The target is a putative excisionase from Gammaproteobacteria. Its binding site is a largely helical surface rich in charged side chains, bordered by loops and strands. The binder is an antibody Fv.

Target sequence: MTTAEKLDFRITPAEWFRGNLLAPIFGISSEAARKYRERGVWLDGKHYRKDPMGKYVFNRQAISNWMQERAT

Starting Fv: VH: EVQLLESGGGLVQPGGSLRLSCAASGFTVSDSEMSWVRQAPGKGLEWVSSISEEEDLTYYADSVKGRFTISRDNSKNTLYLQMNSLRAEDTAVYYCARAEVDDDDDFDGMDVWGQGTTVTVSS VL: QAVLTQPASLSASPGASASLTCTLRSGISVGNRPIYWYQQKPGSPPQYLLRYYSDSNKQQGSGVPSRFSGSKDASANAGILLISGLQSEDEADYYCMIIHVDPTVFGGGTKLTVL

This is the structural model for those sequences.
Amino acid sequence: MTTAEKLDFRITPAEWFRGNLLAPIFGISSEAARKYRERGVWLDGKHYRKDPMGKYVFNRQAISNWMQERAT
Amino acid sequence: EVQLLESGGGLVQPGGSLRLSCAASGFTVSDSEMSWVRQAPGKGLEWVSSISEEEDLTYYADSVKGRFTISRDNSKNTLYLQMNSLRAEDTAVYYCARAEVDDDDDFDGMDVWGQGTTVTVSS
Amino acid sequence: QAVLTQPASLSASPGASASLTCTLRSGISVGNRPIYWYQQKPGSPPQYLLRYYSDSNKQQGSGVPSRFSGSKDASANAGILLISGLQSEDEADYYCMIIHVDPTVFGGGTKLTVL
Repeated sequence: MTTAEKLDFRITPAEWFRGNLLAPIFGISSEAARKYRERGVWLDGKHYRKDPMGKYVFNRQAISNWMQERAT
Repeated sequence: EVQLLESGGGLVQPGGSLRLSCAASGFTVSDSEMSWVRQAPGKGLEWVSSISEEEDLTYYADSVKGRFTISRDNSKNTLYLQMNSLRAEDTAVYYCARAEVDDDDDFDGMDVWGQGTTVTVSS
Repeated sequence: QAVLTQPASLSASPGASASLTCTLRSGISVGNRPIYWYQQKPGSPPQYLLRYYSDSNKQQGSGVPSRFSGSKDASANAGILLISGLQSEDEADYYCMIIHVDPTVFGGGTKLTVL
């Protein structure tokens, strides 16, 4: 048990967060996320967008809602 | 410099087998998604098979499922395509291609191609 | 029904522009995926040109001139490759590609002739 886990940080990811948090929060790898973008499973402007520096950010609520829709 | 070189093509009878090789230099094949794409004489490009950079997941076109097997040998930095139960419609130039992911985690298409190796299936 | 449909041929004059279309099958939206474009000259392997998702999400292949650009026509459900300032070396076959369920699909290709 690390000191960080003992500090009880109730860290809520920002509404739009970096892709490195997809795995810790949702169990989604970067390869899987790229496939979801490429195949239109996730939509630009809804589940993800590029920030002003050109890096992907992801919408926490949109991905959470998508996870709850059940596989189709 | 990044290069791909296919070999192993030739003339084979229907029902026969061939193994194609794709030797890579300038990069490590296990770090990229690798693909085979074929082109029949006078026809367009047809994707055949891919192997992912993670977990060695393999994918096949319906036209080749059960007959072709993609693999790689990381010690030789080489991609393979084992082709069994060959048919006349498998006659094509077979290209090896690398799929690259850029710094922004976007697929940049198949950015490196080999020169191709010719497979002719004829009785 | 083909997943991607491209016209078999197109002709245009030097210095003009060519607009090459890649129409997706009904049920596969152009608006929610990147469209990839490749050029192939006789006797050579294909060469990657560019990827276009939107004006804010696109990528030019290494060494590909800026006169090559991508766009989409949502009403026609089509990706578009625009080649401006046509030069004789642009005479080639052009293929579109998408990632789909199987997973990679190429269009049938368009032969561009520069007259």

All structures and binding outcomes here are computed, and none has been measured. The prefixes H: and L: mark the binder's heavy and light chains, and unprefixed residues belong to the target. Numbering runs sequentially along each chain rather than by an antibody scheme.

The site mixes basic residues (Arg34, Lys35, Arg37, Arg39, Lys50) with acidic ones (Glu31, Glu38, Asp44). Initially, an acidic CDR-H3 meets Arg34, Arg37 and Lys50, CDR-H2 lies by Glu31, and the light chain covers Glu38 and Asp44. Each mutant is built on and compared with the baseline, the best design so far.

## Mutant 1

The H:E33D + H:E100D + L:Y53Q variant shows poorer predicted binding. In the baseline, H:Glu33 of CDR-H1 forms a salt bridge with Lys35, while L:Tyr53 of CDR-L2 rests against Asp44 and hydrogen-bonds to Tyr48. H:Glu100 makes no stable contact. A shorter acid or the missing ring could be responsible, but the mutant cannot be placed reliably on the target, so its contacts are unknown.

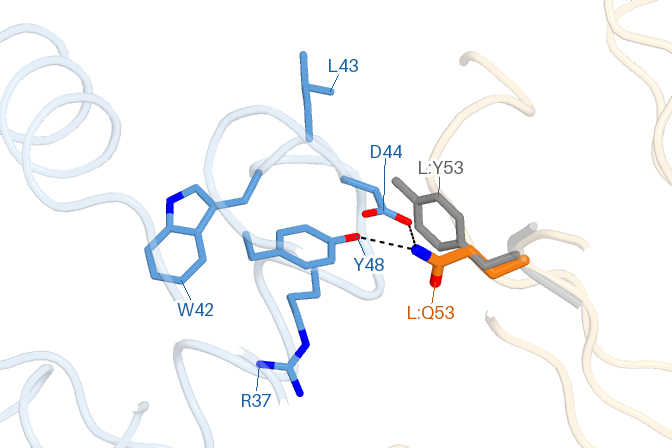
L:Y53Q near Asp44 and Tyr48, with the old side chain in gray, the new one in orange and target residues in blue. These views use one predicted model apiece and draw its polar contacts as dashes; the text counts only contacts that most of the models share.

## Mutant 2

The L:S29N + L:P34K + L:Y53K variant is expected to bind less strongly. In CDR-L1, L:Ser29 has no regular partner and L:Pro34 lies against Glu38. Lysines near Glu38 and Asp44 look sensible by charge, yet no dependable complex emerges, and no single substitution can be blamed.

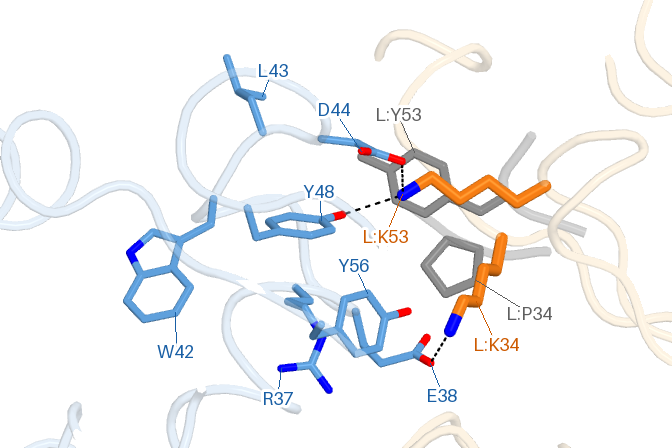
L:Y53K and L:P34K with target residues including Glu38, Asp44 and Tyr48.

## Mutant 3

The H:L57F + L:P34R + L:P103S variant gains predicted affinity and becomes the baseline. Where proline met only Glu38, L:Arg34 lies along Arg37 and Glu38 and hydrogen-bonds to Tyr56 and the Arg37 backbone. Its reach may outweigh the repulsion from Arg37.

In CDR-H2, H:Phe57 grazes Lys35 where leucine had no lasting contact, while L:Ser103 in CDR-L3 brushes Arg39 as proline did. H:Tyr59 and the L:Val101 backbone also engage Arg39, so the gain has several possible sources.

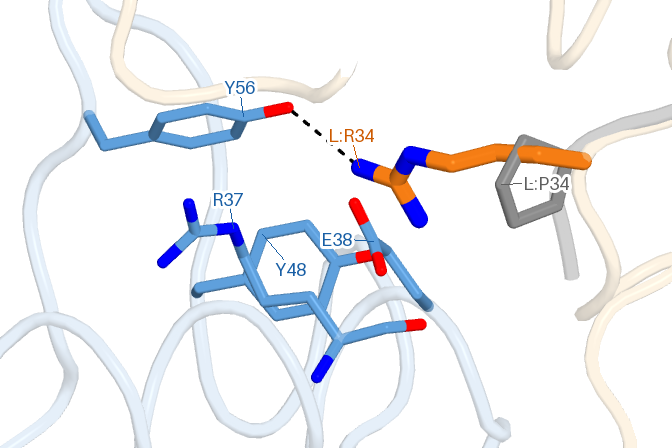
L:P34R beside Arg37, Glu38, Tyr48 and Tyr56.

## Mutant 4

I'd call H:V101N + H:F107E + L:R34W a loser for predicted binding, by a wide margin. In the baseline's CDR-H3, H:Val101 and H:Phe107 press against the target's Arg34, and the phenylalanine also covers Glu38. The mutant has no trustworthy bound structure. Plausibly it suffers from losing this nonpolar cover, placing an acid by Glu38, or giving up the hydrogen bonds of L:Arg34.

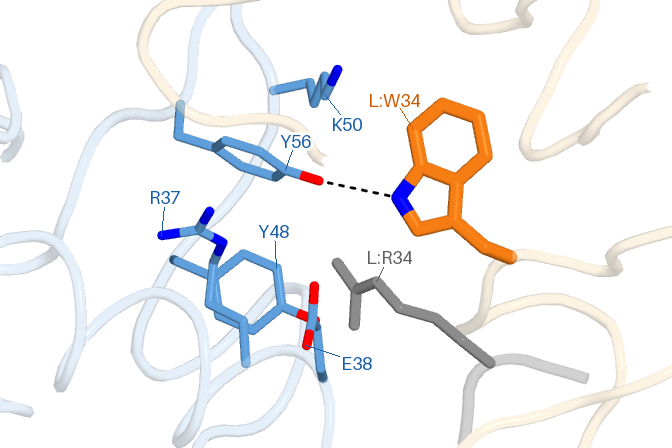
L:R34W with target residues including Arg37, Glu38 and Tyr56.

## Mutant 5

The H:F57Y + H:D106E + H:F107S variant shows poorer computed binding. H:Tyr57 settles against Glu31. H:Glu106 keeps the aspartate's contacts with Tyr56 but loses its salt bridge to Arg37, and H:Asp104 parts from Lys50. The small H:Ser107 hardly reaches Arg34 and Glu38, suggesting that this position needs bulk, though the lost salt bridges may matter too.

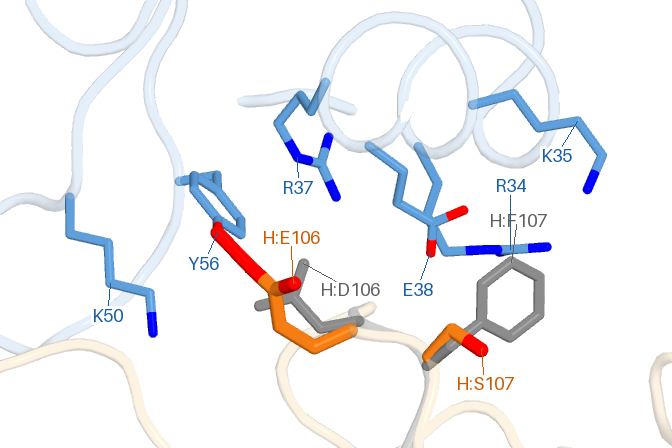
H:D106E and H:F107S among target residues including Arg34, Arg37, Glu38 and Tyr56.

## Mutant 6

The H:E53R + H:D106M + H:F107R variant is expected to bind far less strongly. H:Glu53 in CDR-H2 normally pairs with Arg34, and H:Asp106 with Arg37. Removing both acids and adding two arginines, one in place of the phenylalanine ring, probably repels this basic patch. That is an inference from charge, since the modelled placement is unreliable.

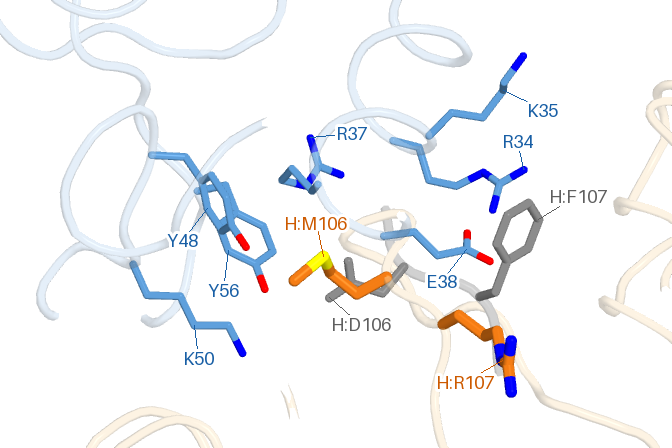
H:D106M and H:F107R with target residues including Arg34, Arg37, Glu38 and Lys50.

## Mutant 7

The L:S29N + L:Y53K + L:I99H variant gains modelled affinity, and all three substitutions are carried forward. The baseline's L:Tyr53 only leans on Asp44, whereas lysine adds a salt bridge to it and a hydrogen bond to Tyr48. L:His99 in CDR-L3 contacts Glu38 and Arg39 as isoleucine did, and L:Asn29 stays uninvolved.

Elsewhere, H:Glu33 pairs with Arg39 and H:Glu53 with Lys35, while H:Asp104 loses Lys50 and L:Arg34 loses its bond to Arg37. Notice that L:S29N and L:Y53K also appeared in mutant 2: a combination's result need not apply to each member.

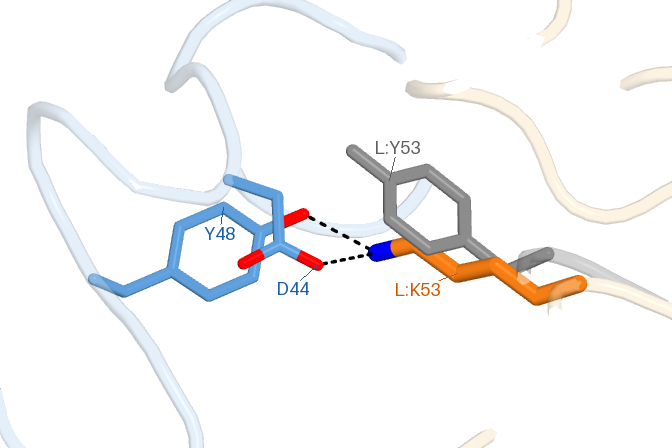
L:Y53K beside Asp44 and Tyr48.

## Mutant 8

I'd call H:F57L + L:R34K + L:H99I a heavy loser for predicted binding. H:Phe57 now rests on Glu31, which leucine scarcely reaches. L:Lys34 preserves the salt bridge that arginine now makes with Glu38, and L:Ile99 still meets Glu38 and Arg39. The damage may be indirect, as H:Glu33 and L:Ser103 lose their bonds to Arg39 and L:Tyr36 leaves Glu38.

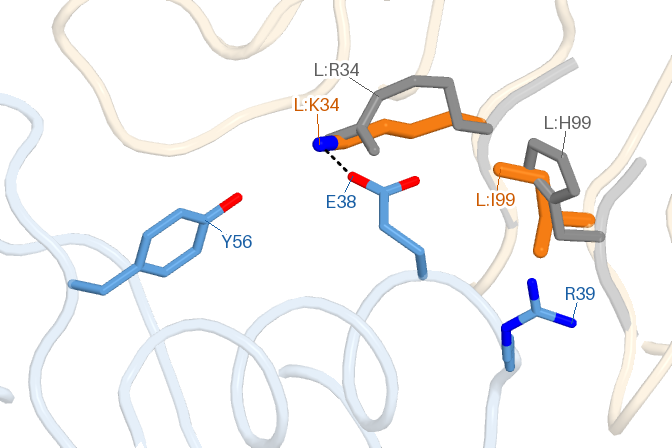
L:H99I and L:R34K near Glu38, Arg39 and Tyr56.

## Mutant 9

The H:F107M variant shows better predicted binding and is the new baseline. Methionine gives up the ring's contact with Lys35 but stays against Arg34 and Glu38, and its backbone hydrogen-bonds to Glu38. A flexible nonpolar chain may fit these long side chains better than a rigid ring. CDR-H2 adjusts too: H:Glu54 gains a salt bridge to Arg34, and contacts with Glu31 are redistributed.

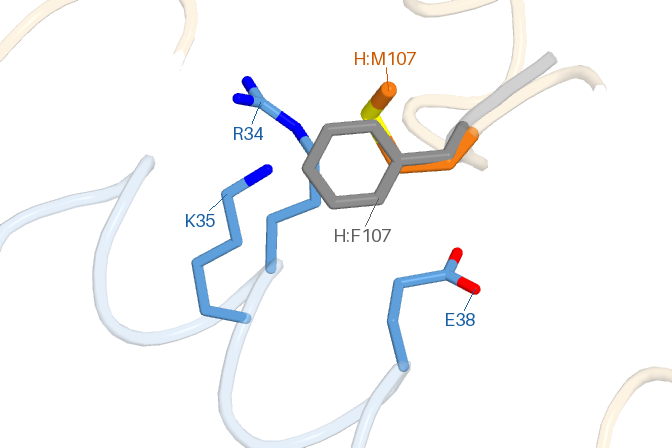
H:F107M beside Arg34, Lys35 and Glu38.

## Mutant 10

The L:H99I variant is predicted to bind much less strongly. Both side chains lie against Arg39, so direct contact does not explain the difference. However, L:Tyr36 loses its hydrogen bond to Glu38, and the L:Ser103 backbone loses its bond to Arg39. Histidine may hold these neighbours in position. This isolated reversion suggests that the same substitution contributed to the loss in mutant 8.

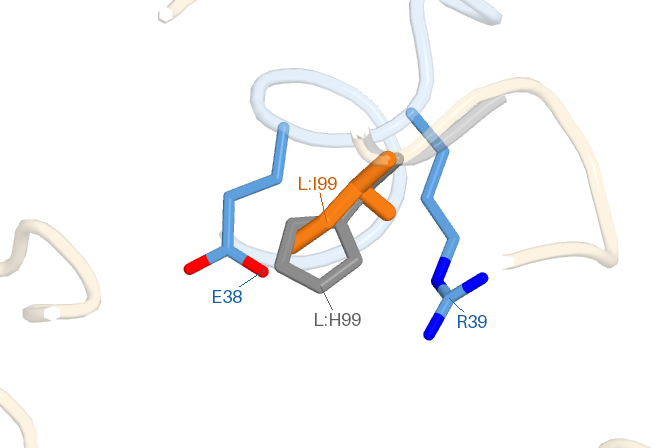
L:H99I next to Glu38 and Arg39.

## Mutant 11

The H:E54R + H:Y59W + L:K53S variant loses a great deal of computed affinity. H:Glu54 engaged Glu31 and Arg34, but arginine finds no stable partner. L:Ser53 touches Leu43 in place of lysine's bonds to Asp44 and Tyr48. H:Trp59 in CDR-H2 keeps Arg39 and adds Lys35. The binder shifts on the target, bringing H:Glu53 near the like-charged Glu38, perhaps because salt bridges are removed from both chains.

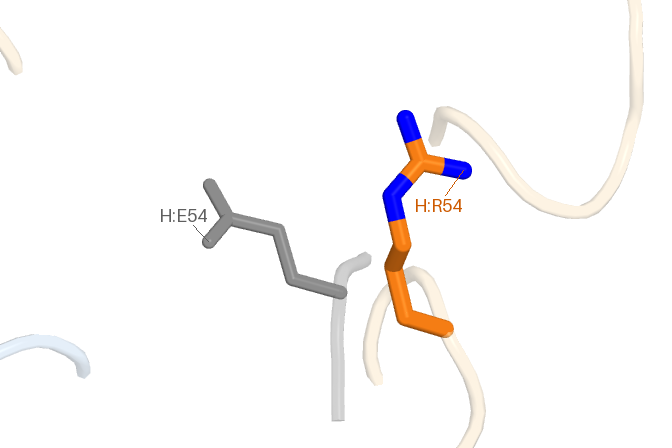
H:E54R, with the old binder overlaid on the new pose and no target residue near enough to draw.

## Mutant 12

I'd call L:R34S neutral for predicted binding, and the baseline keeps arginine. Serine gives up the salt bridge to Glu38 and makes no lasting contact in return. Although L:Arg34 arrived in an improved mutant, its salt bridge appears dispensable here, possibly because pairing the charges barely repays the cost of taking them out of water.

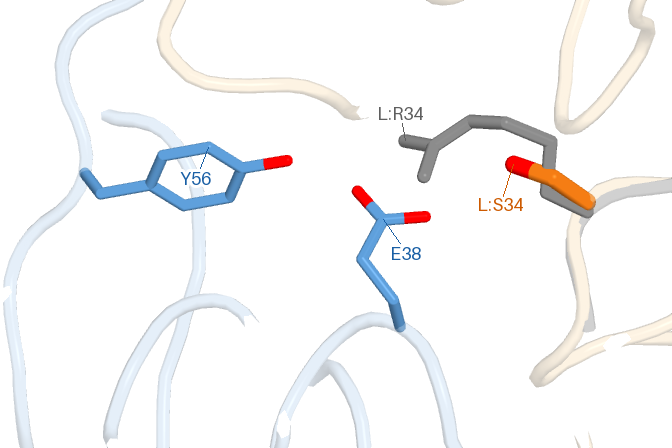
L:R34S near Glu38 and Tyr56.

## Mutant 13

The H:D105Q + H:D106L + L:V101A variant shows far poorer modelled binding. In the baseline, H:Asp105 pairs with Arg34 and Arg37, while H:Asp106 pairs with Lys50 and hydrogen-bonds to Tyr56. L:Val101 in CDR-L3 holds Arg39 through its backbone. No credible complex is obtained, but stripping two acids from a loop facing basic residues is a reasonable suspect.

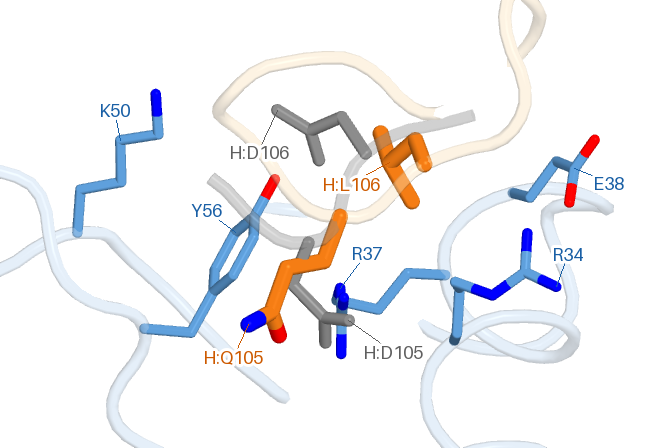
H:D106L and H:D105Q among Arg34, Arg37, Glu38, Lys50 and Tyr56.

## Mutant 14

The H:E54D + H:M107Y + L:H99V variant is expected to bind far less strongly. The shorter H:Asp54 stays near Glu31 but loses the salt bridge to Arg34, and H:Glu53 loses Lys35. H:Tyr107 hydrogen-bonds to Lys35 but lacks methionine's backbone bond to Glu38. L:Val99 touches Glu38 as well as Arg39. Given mutant 10, replacing histidine with another branched aliphatic residue may be costly, although its share is not isolated.

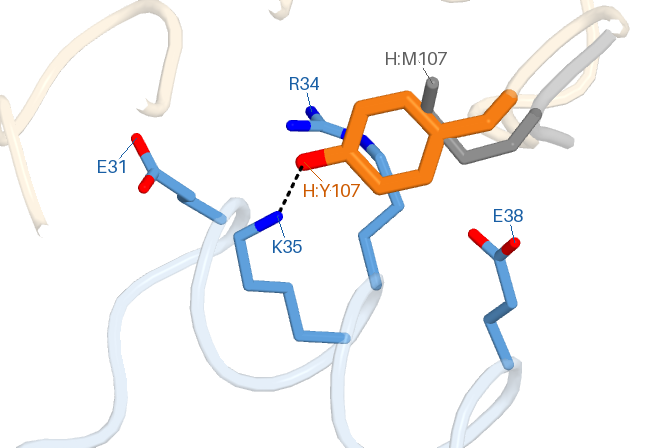
H:M107Y with Glu31, Arg34, Lys35 and Glu38.

## Mutant 15

The L:V101E variant roughly keeps its predicted affinity and is not adopted. Glutamate makes the same backbone hydrogen bonds to Arg39 as valine. An acid beside an arginine might be expected to add a salt bridge, but none appears.

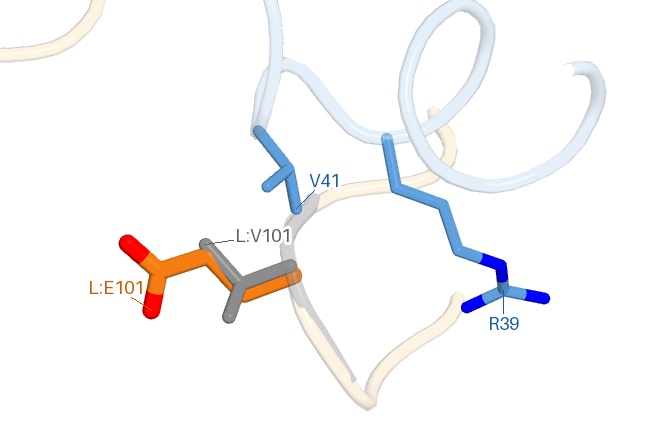
L:V101E near Arg39 and Val41.

## Mutant 16

I'd call H:D105Q neutral for computed binding, so the baseline stands. The salt bridges to Arg34 and Arg37 disappear, but glutamine hydrogen-bonds to Arg34 and retains the backbone bond to Arg37. A neutral polar group seems sufficient. The loss in mutant 13 therefore probably arises from its other substitutions or from the combination.

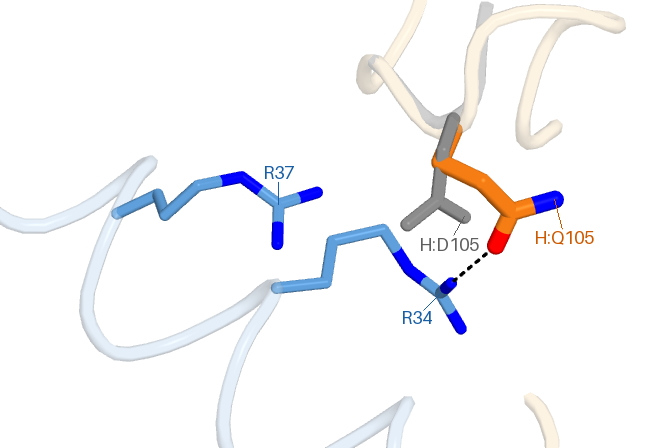
H:D105Q beside Arg34 and Arg37.

## Mutant 17

The L:V101H variant shows essentially unchanged predicted binding, and valine stays. The backbone bonds to Arg39 persist again, which probably explains why such different side chains serve equally. This tolerance points to H:D106L as the main suspect in mutant 13, though it is never tested alone.

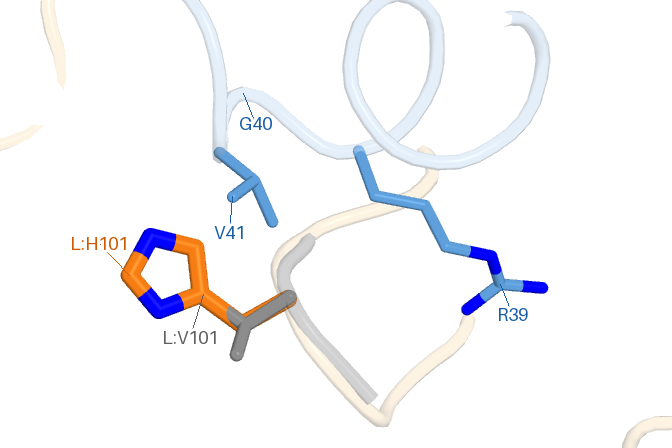
L:V101H near Arg39, Gly40 and Val41.

## The resulting design

The best design is mutant 9, with far better predicted binding than the start and a confidently modelled interface. It carries H:L57F + H:F107M + L:S29N + L:P34R + L:Y53K + L:I99H + L:P103S.

Final Fv: VH: EVQLLESGGGLVQPGGSLRLSCAASGFTVSDSEMSWVRQAPGKGLEWVSSISEEEDFTYYADSVKGRFTISRDNSKNTLYLQMNSLRAEDTAVYYCARAEVDDDDDMDGMDVWGQGTTVTVSS VL: QAVLTQPASLSASPGASASLTCTLRSGINVGNRRIYWYQQKPGSPPQYLLRYKSDSNKQQGSGVPSRFSGSKDASANAGILLISGLQSEDEADYYCMIHHVDSTVFGGGTKLTVL

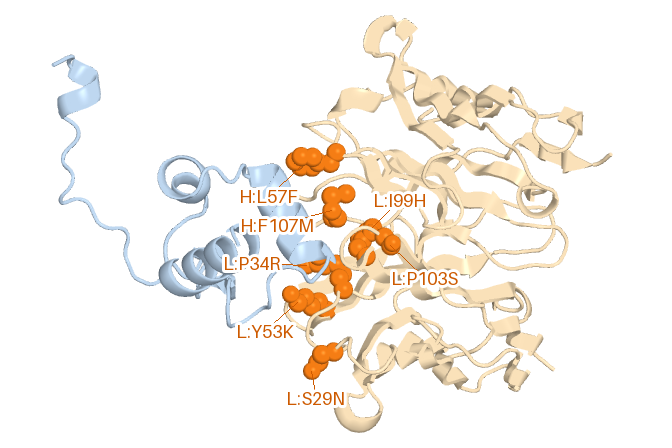
The whole final complex, with the target in pale blue, the binder in pale orange and side chains that differ from the start as orange spheres.

## What the target wants

The clearest preferences come from single substitutions. The predictions favor flexible, nonpolar methionine at H:107, against Arg34 and Glu38, and histidine at L:99, against Arg39, where it seems to support neighbouring hydrogen bonds.

With less direct evidence, they favor matching charges locally: glutamates at H:33, H:53 and H:54 facing Arg34, Lys35 and Arg39, aspartate at H:106 by Lys50 and Tyr56, and lysine at L:53 by Asp44 and Tyr48. Phenylalanine at H:57 adds cover over Glu31 and Ala32.

Some contacts leave room for choice. L:101 binds through its backbone and accepts varied side chains, while serine at L:34 and glutamine at H:105 are each tolerated despite lost salt bridges.

The predictions argue against branched aliphatic residues at L:99. Judging from combined substitutions, they also disfavor small or charged residues at H:107, arginines in place of the CDR-H2 glutamates, and removing several acids at once from the loops that face the target's basic surface.